# Fitting an antibody to a Fur-family regulator

How do you grip a surface that mixes positive charges, small hydroxyls and greasy side chains? Each asks for a different partner, and any polar group we cover must be compensated for the water it loses. That is the problem on this Fur-family transcriptional regulator from Filifactor.

Our target: MSISSLKSYSALLKTKGIKPSFQRVKIMEFLQNNHIHPSVNDIYFALIKEIPSLSKTTVYNTLNLMKECSLVKILNIDETEAHYDINTHPHGHFMCTKCGEICDIDTKLDEGSCNLLDGYIVEHIEFTLFGICPKCRHRCSSN

Our starting antibody Fv: VH: EVQLVESGGGLVQPGKSLKLSCEASGFTSNDDGSHWVRQAPGRGLESVAYIDSDGSTIKYADAVKGRFTVSRDNAKNLLFLQMNILKSEDTAMYYCARDEDLLQYWGQGTMVTVSS VL: DIQMTQSPSSLPASLGDRVTINCQASQDISFMLNWYQQKPGKAPKLLIYYTSILADGVPSRFSGSGSGRDSSFTISSLESEDIGSYYCQQSYRLLLTFGPGTKLEIK

A model of the two together, with the target as the first chain:
């Protein structure tokens, strides 16, 4: 991490009311550089080699602080653990039921095609598709 | 306003025990790593102990390993330092400090004097 | 533990002088180096963190630079309220460790 990056992440956290620390800066850097929708465990195991004092509790609390100020959003599409998305703009997701990988979908769901209820105001749309990714489809079906 | 207040210092004889406390107020979270830092009269700053937000990581200076124990009670916003088998070399002002790797918050200190 | 050294140990200077304090670590700490000011009878105050970032409310006459094992702290024009002791502190690895301090005195 460069000194200029450290300054930028520290300033961003401060403007959002999050007191900077190296652990918090590194979590923010990981999210910005790795668009993989990580869980707490993914972040913890990615950073523990560099930050041996890091705990899963610190990762969880940092992500909650970031969620509360809209730096990340939580994805509750995996029943076993929460995933976090640095992209807070509305979009969809695809989850592979074989390998658990999550990717973004840029396709916008049309409100006009969902005219089931009069008088409702739609503020935003989020959707998740579940299925089998190309990587898992190409594994030998004979296994 | 953020405040840290140490207490429990005093005059003790070598070989005796003393327990220091640090009360935190005005913080939005107890998630940050906390430190005990000491300063002998006329000397520099020396880190003594570290404890992370949930107590899963604890570190001690070599000079106090086996004699001092750091602990925390997050429900009460308290940090403790149990000092056993005190030596004259442990005579110092003891500060609690936060947070994690940037010691922006310090208490006023509590003086510990180990003397016969 | 990472051992820290500072030079000089004592620094007499005149008002308006440019003052520089050097800090060395026993190993590479990148830019993970902080500076503290301690007034007599007071707790330390964080001045600079991560080598060169000024803490809130710290005057711009204070600055820091360096990387790796070597860092420096500079007061561009010494003022009377700058009397005190200055400590570097590495934040690269637990346990955090401090330099032995530099006592700054106004002539």
């Amino acid at each position: 991490m460069s000194i200029s990056s450290l300054k930028s992440y520290s300033a961003l956290l401060k403007t959002k009311g999050i007191k900077p620390s190296f652990q918090r800066v590194k979590i923010m850097e990981f999210l910005q550089n790795n668009h993989i929708h990580p869980s707490v465990n993914d972040i913890y195991f990615a950073l523990i080699k560099e930050i041996p004092s890091l705990s899963k509790t610190t990762v969880y609390n940092t992500l909650n602080l970031m969620k509360e100020c809209s730096l990340v959003k939580i994805l509750n599409i995996d029943e076993t653990e929460a995933h976090y998305d640095i992209n807070t703009h509305p979009h969809g997701h695809f989850m592979c039921t074989k390998c658990g990988e999550i990717c973004d979908i840029d396709t916008k769901l049309d409100e006009g095609s969902c005219n089931l209820l009069d008088g409702y105001i739609v503020e935003h749309i989020e959707f998740t598709l579940f299925g089998i990714c190309p990587k898992c489809r190409h594994r030998c079906s004979s296994n | 306003e953020v405040q840290l207040v140490e207490s429990g210092g005093g005059l003790v004889q070598p070989g005796k025990s003393l327990k220091l406390s640090c009360e935190a107020s005005g913080f939005t979270s107890n998630d940050d790593g906390s430190h005990w830092v000491r300063q002998a009269p006329g000397r520099g700053l020396e880190s003594v102990a570290y404890i992370d937000s949930d107590g899963s990581t604890i570190k001690y200076a070599d000079a106090v390993k086996g004699r001092f124990t750091v602990s925390r009670d997050n429900a009460k916003n308290l940090l403790f330092l149990q000092m056993n088998i005190l030596k004259s070399e442990d005579t110092a002002m003891y500060y609690c400090a936060r947070d994690e790797d940037l010691l922006q918050y310090w208490g006023q200190g509590t003086m510990v004097t180990v003397s016969s | 533990d990472i051992q820290m050294t500072q030079s000089p140990s004592s620094l007499p200077a005149s008002l308006g002088d440019r003052v520089t304090i050097n800090c060395q670590a026993s190993q590479d700490i990148s830019f993970m180096l902080n500076w503290y000011q301690q007034k007599p009878g007071k707790a330390p105050k964080l001045l600079i963190y991560y080598t060169s970032i000024l803490a809130d409310g710290v005057p711009s006459r204070f600055s820091g630079s360096g990387s790796g094992r070597d860092s420096s702290f500079t007061i561009s024009s010494l003022e009377s309220e700058d009397i005190g002791s200055y400590y570097c502190q590495q934040s690269y690895r637990l346990l955090l460790t401090f330099g032995p301090g530099t006592k700054l005195e106004i002539k």

H: and L: mark the heavy and light chains, each numbered sequentially; residues without a prefix are the target's. Every structure and binding change here is a computed prediction, unconfirmed by measurement. We compare each candidate with the baseline, our best design so far.

## Around Phe22 and Lys7

We begin with H:Asp32 to Asn, H:Asp101 to Asn and L:Met32 to Lys. H:Asp32 forms a salt bridge with Arg24, the other two touch Phe22, and H:Asp101 also hydrogen-bonds to its backbone. The prediction is that this candidate probably binds less strongly. Its pose is uncertain, and we cannot separate the three effects.

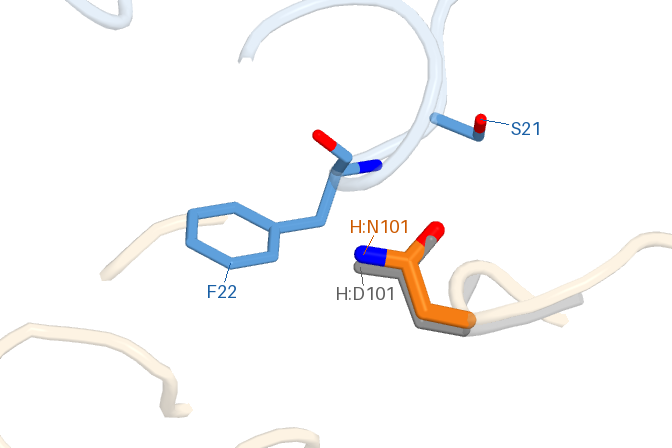
H:Asp101 to Asn, overlaid on the earlier pose near Ser21 and Phe22, with the old side chain gray, the new orange and the target blue. The close-ups each come from a single predicted structure, whose polar contacts are dashed; only those that persist from model to model count as bonds in the text.

Now take L:Ser52, which hydrogen-bonds to Lys7, to Asp. Against the baseline, it ranks lower for predicted binding. The charges look complementary, but no dependable pose emerges to explain the result.

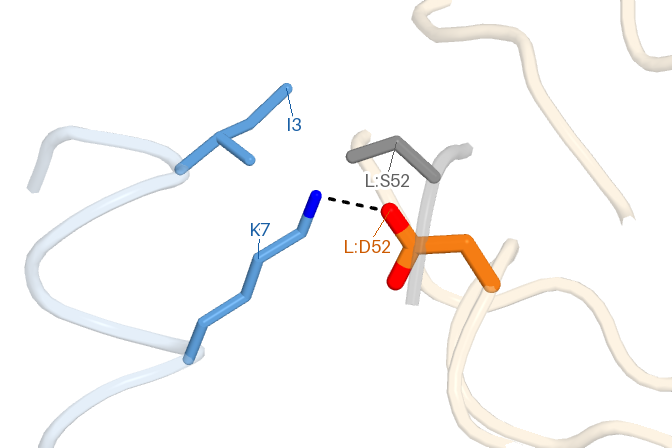
L:Ser52 to Asp, near Ile3 and Lys7.

## The Ser53 loop

H:Asp52, which only grazes Ser53 and Ser55, goes to Asn. The computed verdict is strongly stabilizing, and this becomes our baseline. The amide hydrogen-bonds to the Ser53 backbone, and H:Ser53 gains a bond to Ser55, although H:Asp54 loses one to Thr57. Asn can donate a hydrogen bond where charged Asp cannot, which plausibly suits this loop.

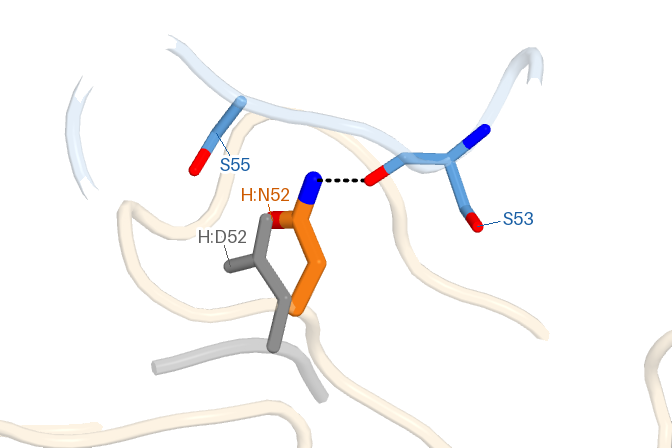
H:Asp52 to Asn, near Ser53 and Ser55.

## From Lys19 to Phe22

We pair H:Tyr105 to Trp with L:Tyr50 to Leu. The first tyrosine rests on Lys19; the second touches Leu6 and Phe22 and bonds to the Phe22 backbone. This combination seems very unfavorable to predicted binding, and its pose is unresolved. Leu cannot supply that bond, but the bulkier Trp could also be responsible.

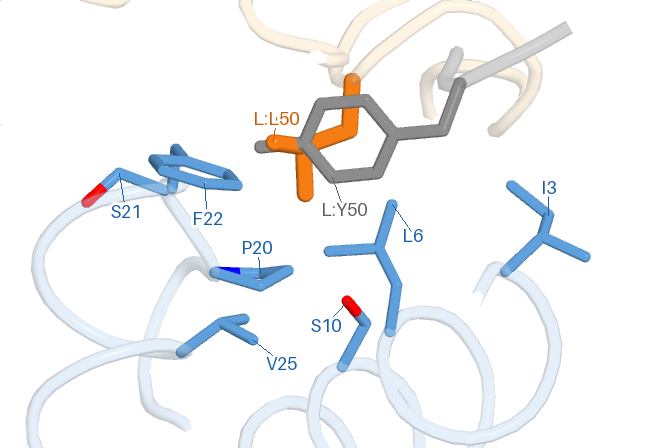
L:Tyr50 to Leu, near Leu6, Pro20, Ser21 and Phe22.

What about L:Met32, lying against Phe22, to Lys on its own? We expect this candidate to bind less strongly. Lys keeps the contact and H:Asp99 gains a salt bridge to Arg24, but a positive charge is probably a poor replacement for methionine beside this positively charged target.

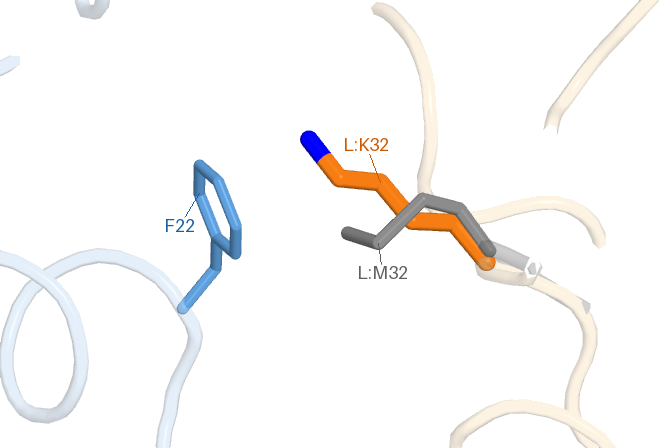
L:Met32 to Lys, beside Phe22.

## Both flanks and the center

Here we combine H:Ser53 to Leu with L:Ile53 to Asn. The serine bonds to Ser55 and Thr58 and touches Thr57; the isoleucine leans on Lys7. Benchmarked against the baseline, predicted binding ranks far lower. Without a reliable pose, we cannot blame either mutation individually.

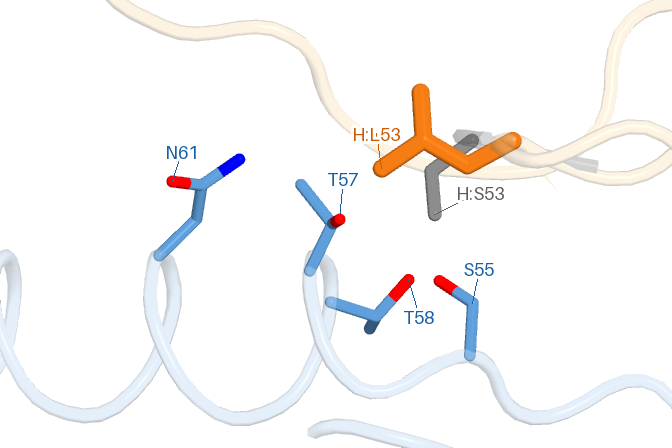
H:Ser53 to Leu, near Ser55, Thr57, Thr58 and Asn61.

We return to H:Asp101 to Asn, alone, at the residue that touches Phe22 and bonds to its backbone. The modelled verdict is strongly destabilizing, with no clear pose. Because the shape barely changes, the charge probably matters, perhaps making a better acceptor for a backbone NH.

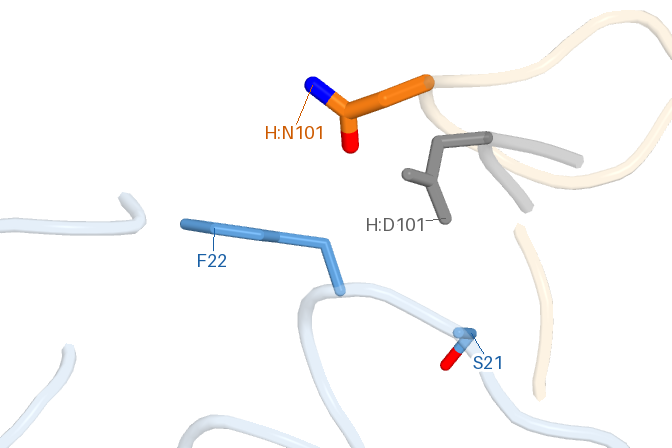
H:Asp101 to Asn, near Ser21 and Phe22.

## Around Ser53 and Ser55

Next come H:Asp54 to Tyr and H:Ser56 to Gln, at residues that respectively contact and skim Ser55. Together they seem highly unfavorable to computed binding. Both side chains grow, so crowding is possible, but the pose is too uncertain to tell.

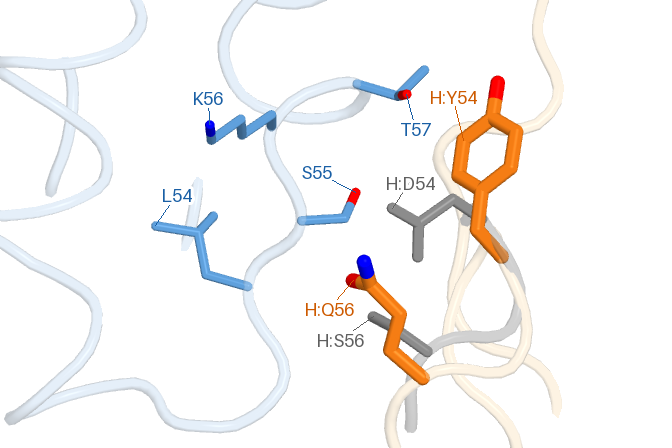
H:Asp54 to Tyr and H:Ser56 to Gln, near Leu54, Ser55, Lys56 and Thr57.

H:Tyr50, which sits against Ser53, becomes Pro. This candidate is predicted to bind less strongly. Pro makes no lasting target contact, H:Glu100 lets go of Gln23, and H:Leu102 leaves Pro20. The ring may therefore help support the neighboring CDR-H3 loop.

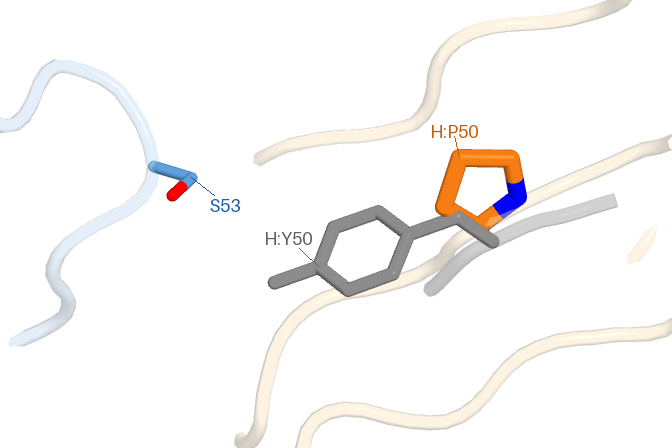
H:Tyr50 to Pro, near Ser53.

## Across the hydrophobic patches

Consider L:Phe31 to Ile with L:Met32 to Lys, at residues touching Ile3 and Phe22 respectively. The pair ranks below the baseline in predicted binding. Both contacts survive, but H:Leu102 loses Pro20 and H:Gln104 loses Lys19. The lysine, already unfavorable alone, may be enough to explain this.

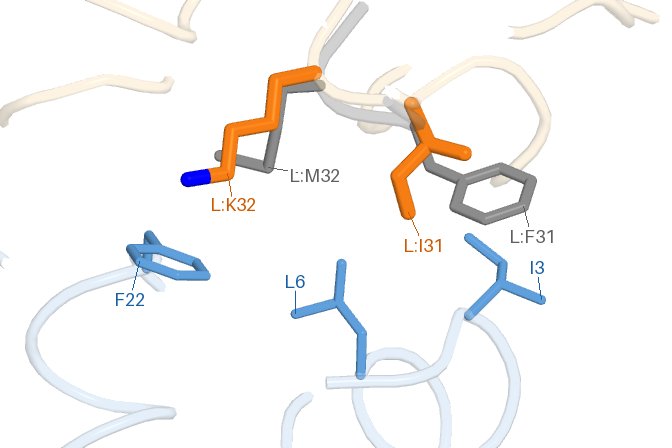
L:Phe31 to Ile and L:Met32 to Lys, near Ile3, Leu6 and Phe22.

Now we combine H:Thr57 to Tyr, H:Leu102 to Tyr and L:Ser52 to Asp. The old residues touch Ser53, touch Pro20, and graze Ile3 and Lys7, respectively. The computed verdict is stabilizing, so all three enter the baseline.

H:Tyr57 covers Pro52 and Ser53. H:Tyr102 lies on Lys19 and Pro20 and bonds to the Pro20 backbone, while L:Asp52 forms a salt bridge with Lys7. Aromatic rings often suit prolines, but the credit belongs to the set. Remember that this aspartate fared worse alone in the starting design.

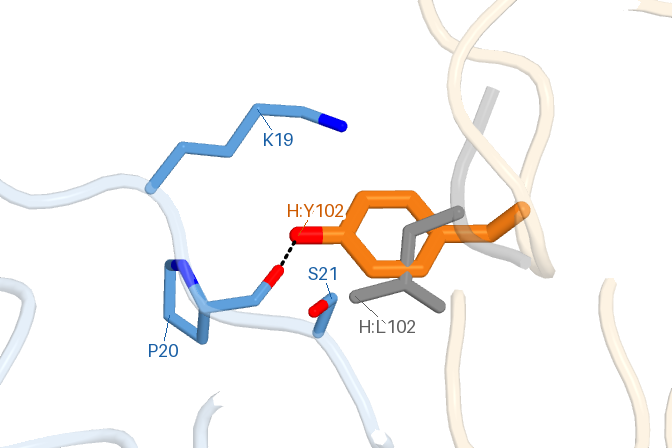
H:Leu102 to Tyr, near Lys19, Pro20 and Ser21.

## Thr57, Thr58 and the opposite flank

H:Ser53, still bonded to Ser55 and Thr58, goes to Pro. This seems inconsequential for predicted binding, and we keep the baseline. Pro only brushes those residues, while L:Phe31 gains contact with Phe22. The serine's bonds appear dispensable here.

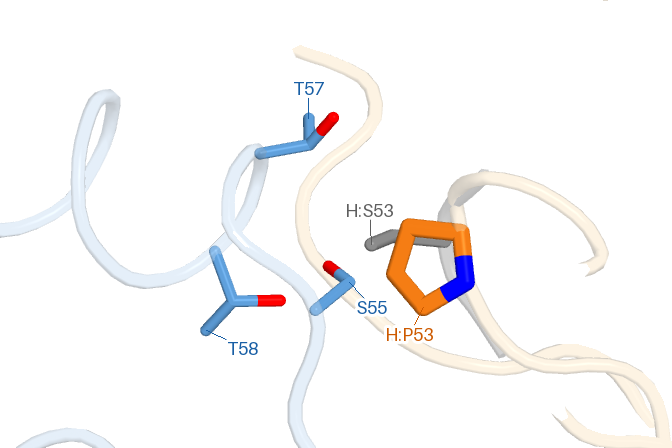
H:Ser53 to Pro, near Ser55, Thr57 and Thr58.

We then take that same H:Ser53 to Leu, along with L:Phe31, which touches Ile3 and Leu6, to Ile. This candidate is expected to bind more strongly, and becomes the baseline. H:Leu53 nestles against Thr57, and L:Ile31 spans Ile3, Leu6 and Lys7. Nearby, H:Asp32 gains a bond to Thr58, while H:Asp31 loses its Arg24 salt bridge.

Better nonpolar packing may explain the gain. Both mutations appeared earlier in losing pairs, so their partners or the background evidently matter.

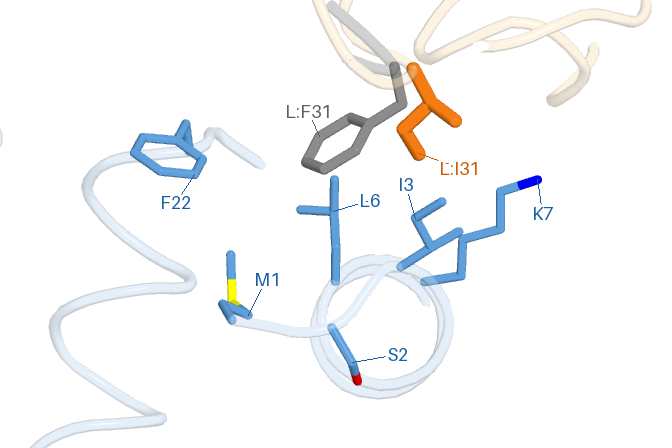
L:Phe31 to Ile, near Ile3, Leu6, Lys7 and Phe22.

## Arg24 and the Phe22 backbone

Try H:Ser29 to Glu with H:Asp101 to Thr. The serine touches Leu65; the aspartate touches Ser21 and bonds to the Phe22 backbone. Against the baseline, modelled binding ranks far lower. H:Glu29 makes a salt bridge with Arg24, but H:Thr101 touches Phe22 without the backbone bond, and H:Asp32 loses Thr58. Given the earlier Asn result, losing H:Asp101 is the likelier cause.

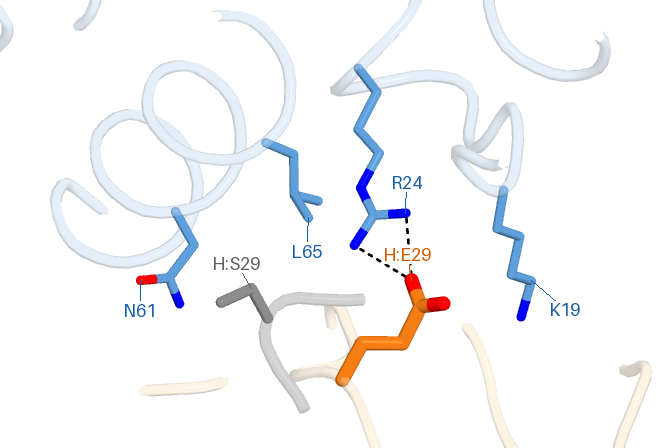
H:Ser29 to Glu, near Lys19, Arg24, Asn61 and Leu65.

## The two prolines

We restore H:Leu53 to Ser and H:Tyr102 to Leu, and change H:Tyr57 to Asn. The leucine touches Thr57, H:Tyr102 holds Lys19 and Pro20, and H:Tyr57 covers Pro52 and Ser53. The predicted verdict is strongly destabilizing. The serine regains its bonds, but H:Asn57 misses Pro52, and H:Leu102 lacks both the Lys19 contact and the Pro20 backbone bond. Those losses probably contribute, though none is isolated.

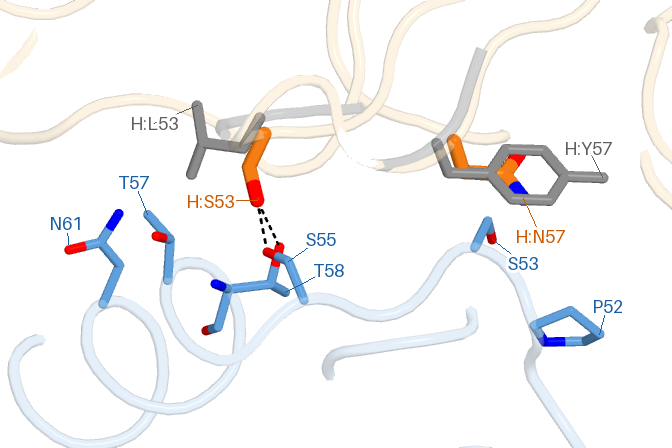
H:Leu53 to Ser and H:Tyr57 to Asn, near Pro52, Ser53, Ser55, Thr57 and Thr58.

Now H:Tyr57, over Pro52 and Ser53, goes to Arg alone. This seems unfavorable to predicted binding. Arg reaches both residues, so the contacts do not explain it; perhaps a neutral ring fits better than a flexible, charged chain.

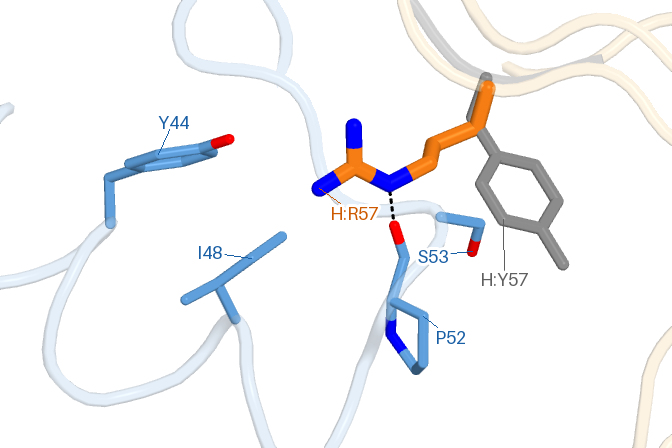
H:Tyr57 to Arg, near Tyr44, Ile48, Pro52 and Ser53.

## What this surface asks for

Our best design carries H:Asp52 to Asn, H:Ser53 to Leu, H:Thr57 to Tyr, H:Leu102 to Tyr, L:Phe31 to Ile and L:Ser52 to Asp. It is predicted to bind far better than the start, with a confidently modelled interface.

Its sequence: VH: EVQLVESGGGLVQPGKSLKLSCEASGFTSNDDGSHWVRQAPGRGLESVAYINLDGSYIKYADAVKGRFTVSRDNAKNLLFLQMNILKSEDTAMYYCARDEDYLQYWGQGTMVTVSS VL: DIQMTQSPSSLPASLGDRVTINCQASQDISIMLNWYQQKPGKAPKLLIYYTDILADGVPSRFSGSGSGRDSSFTISSLESEDIGSYYCQQSYRLLLTFGPGTKLEIK

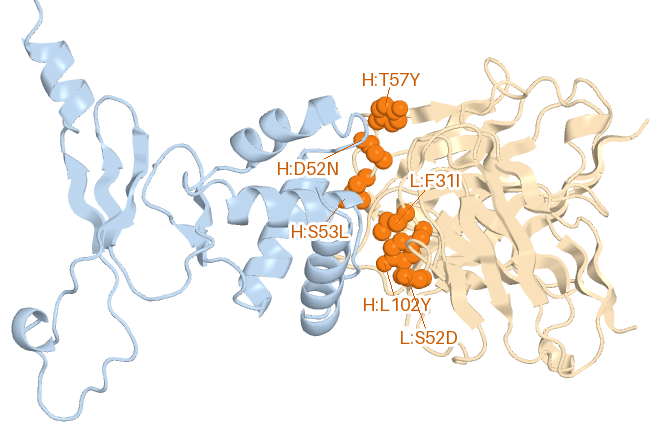
The whole final complex, with the target pale blue, the binder pale orange and side chains that differ from the start as orange spheres.

The predictions favor hydrogen bonds to the target's backbone: H:Asn52 at Ser53 and H:Asp101 at Phe22 have the clearest support. They also favor aromatic H:Tyr50 and H:Tyr57 around Pro52 and Ser53, and uncharged L:Met32 against Phe22.

With evidence only from combinations, they favor H:Tyr102 on Lys19 and Pro20, L:Tyr50 at the Phe22 backbone, and aliphatic H:Leu53 and L:Ile31 on Thr57 and the Ile3 helix. In the best model, acidic H:Asp99, L:Asp52 and L:Asp56 meet Lys19, Lys7 and Lys14.

They argue against neutralizing H:Asp101, putting Pro in place of H:Tyr50, or replacing L:Met32 or H:Tyr57 with a positive charge. And on this surface, an added salt bridge is no guarantee of better predicted binding.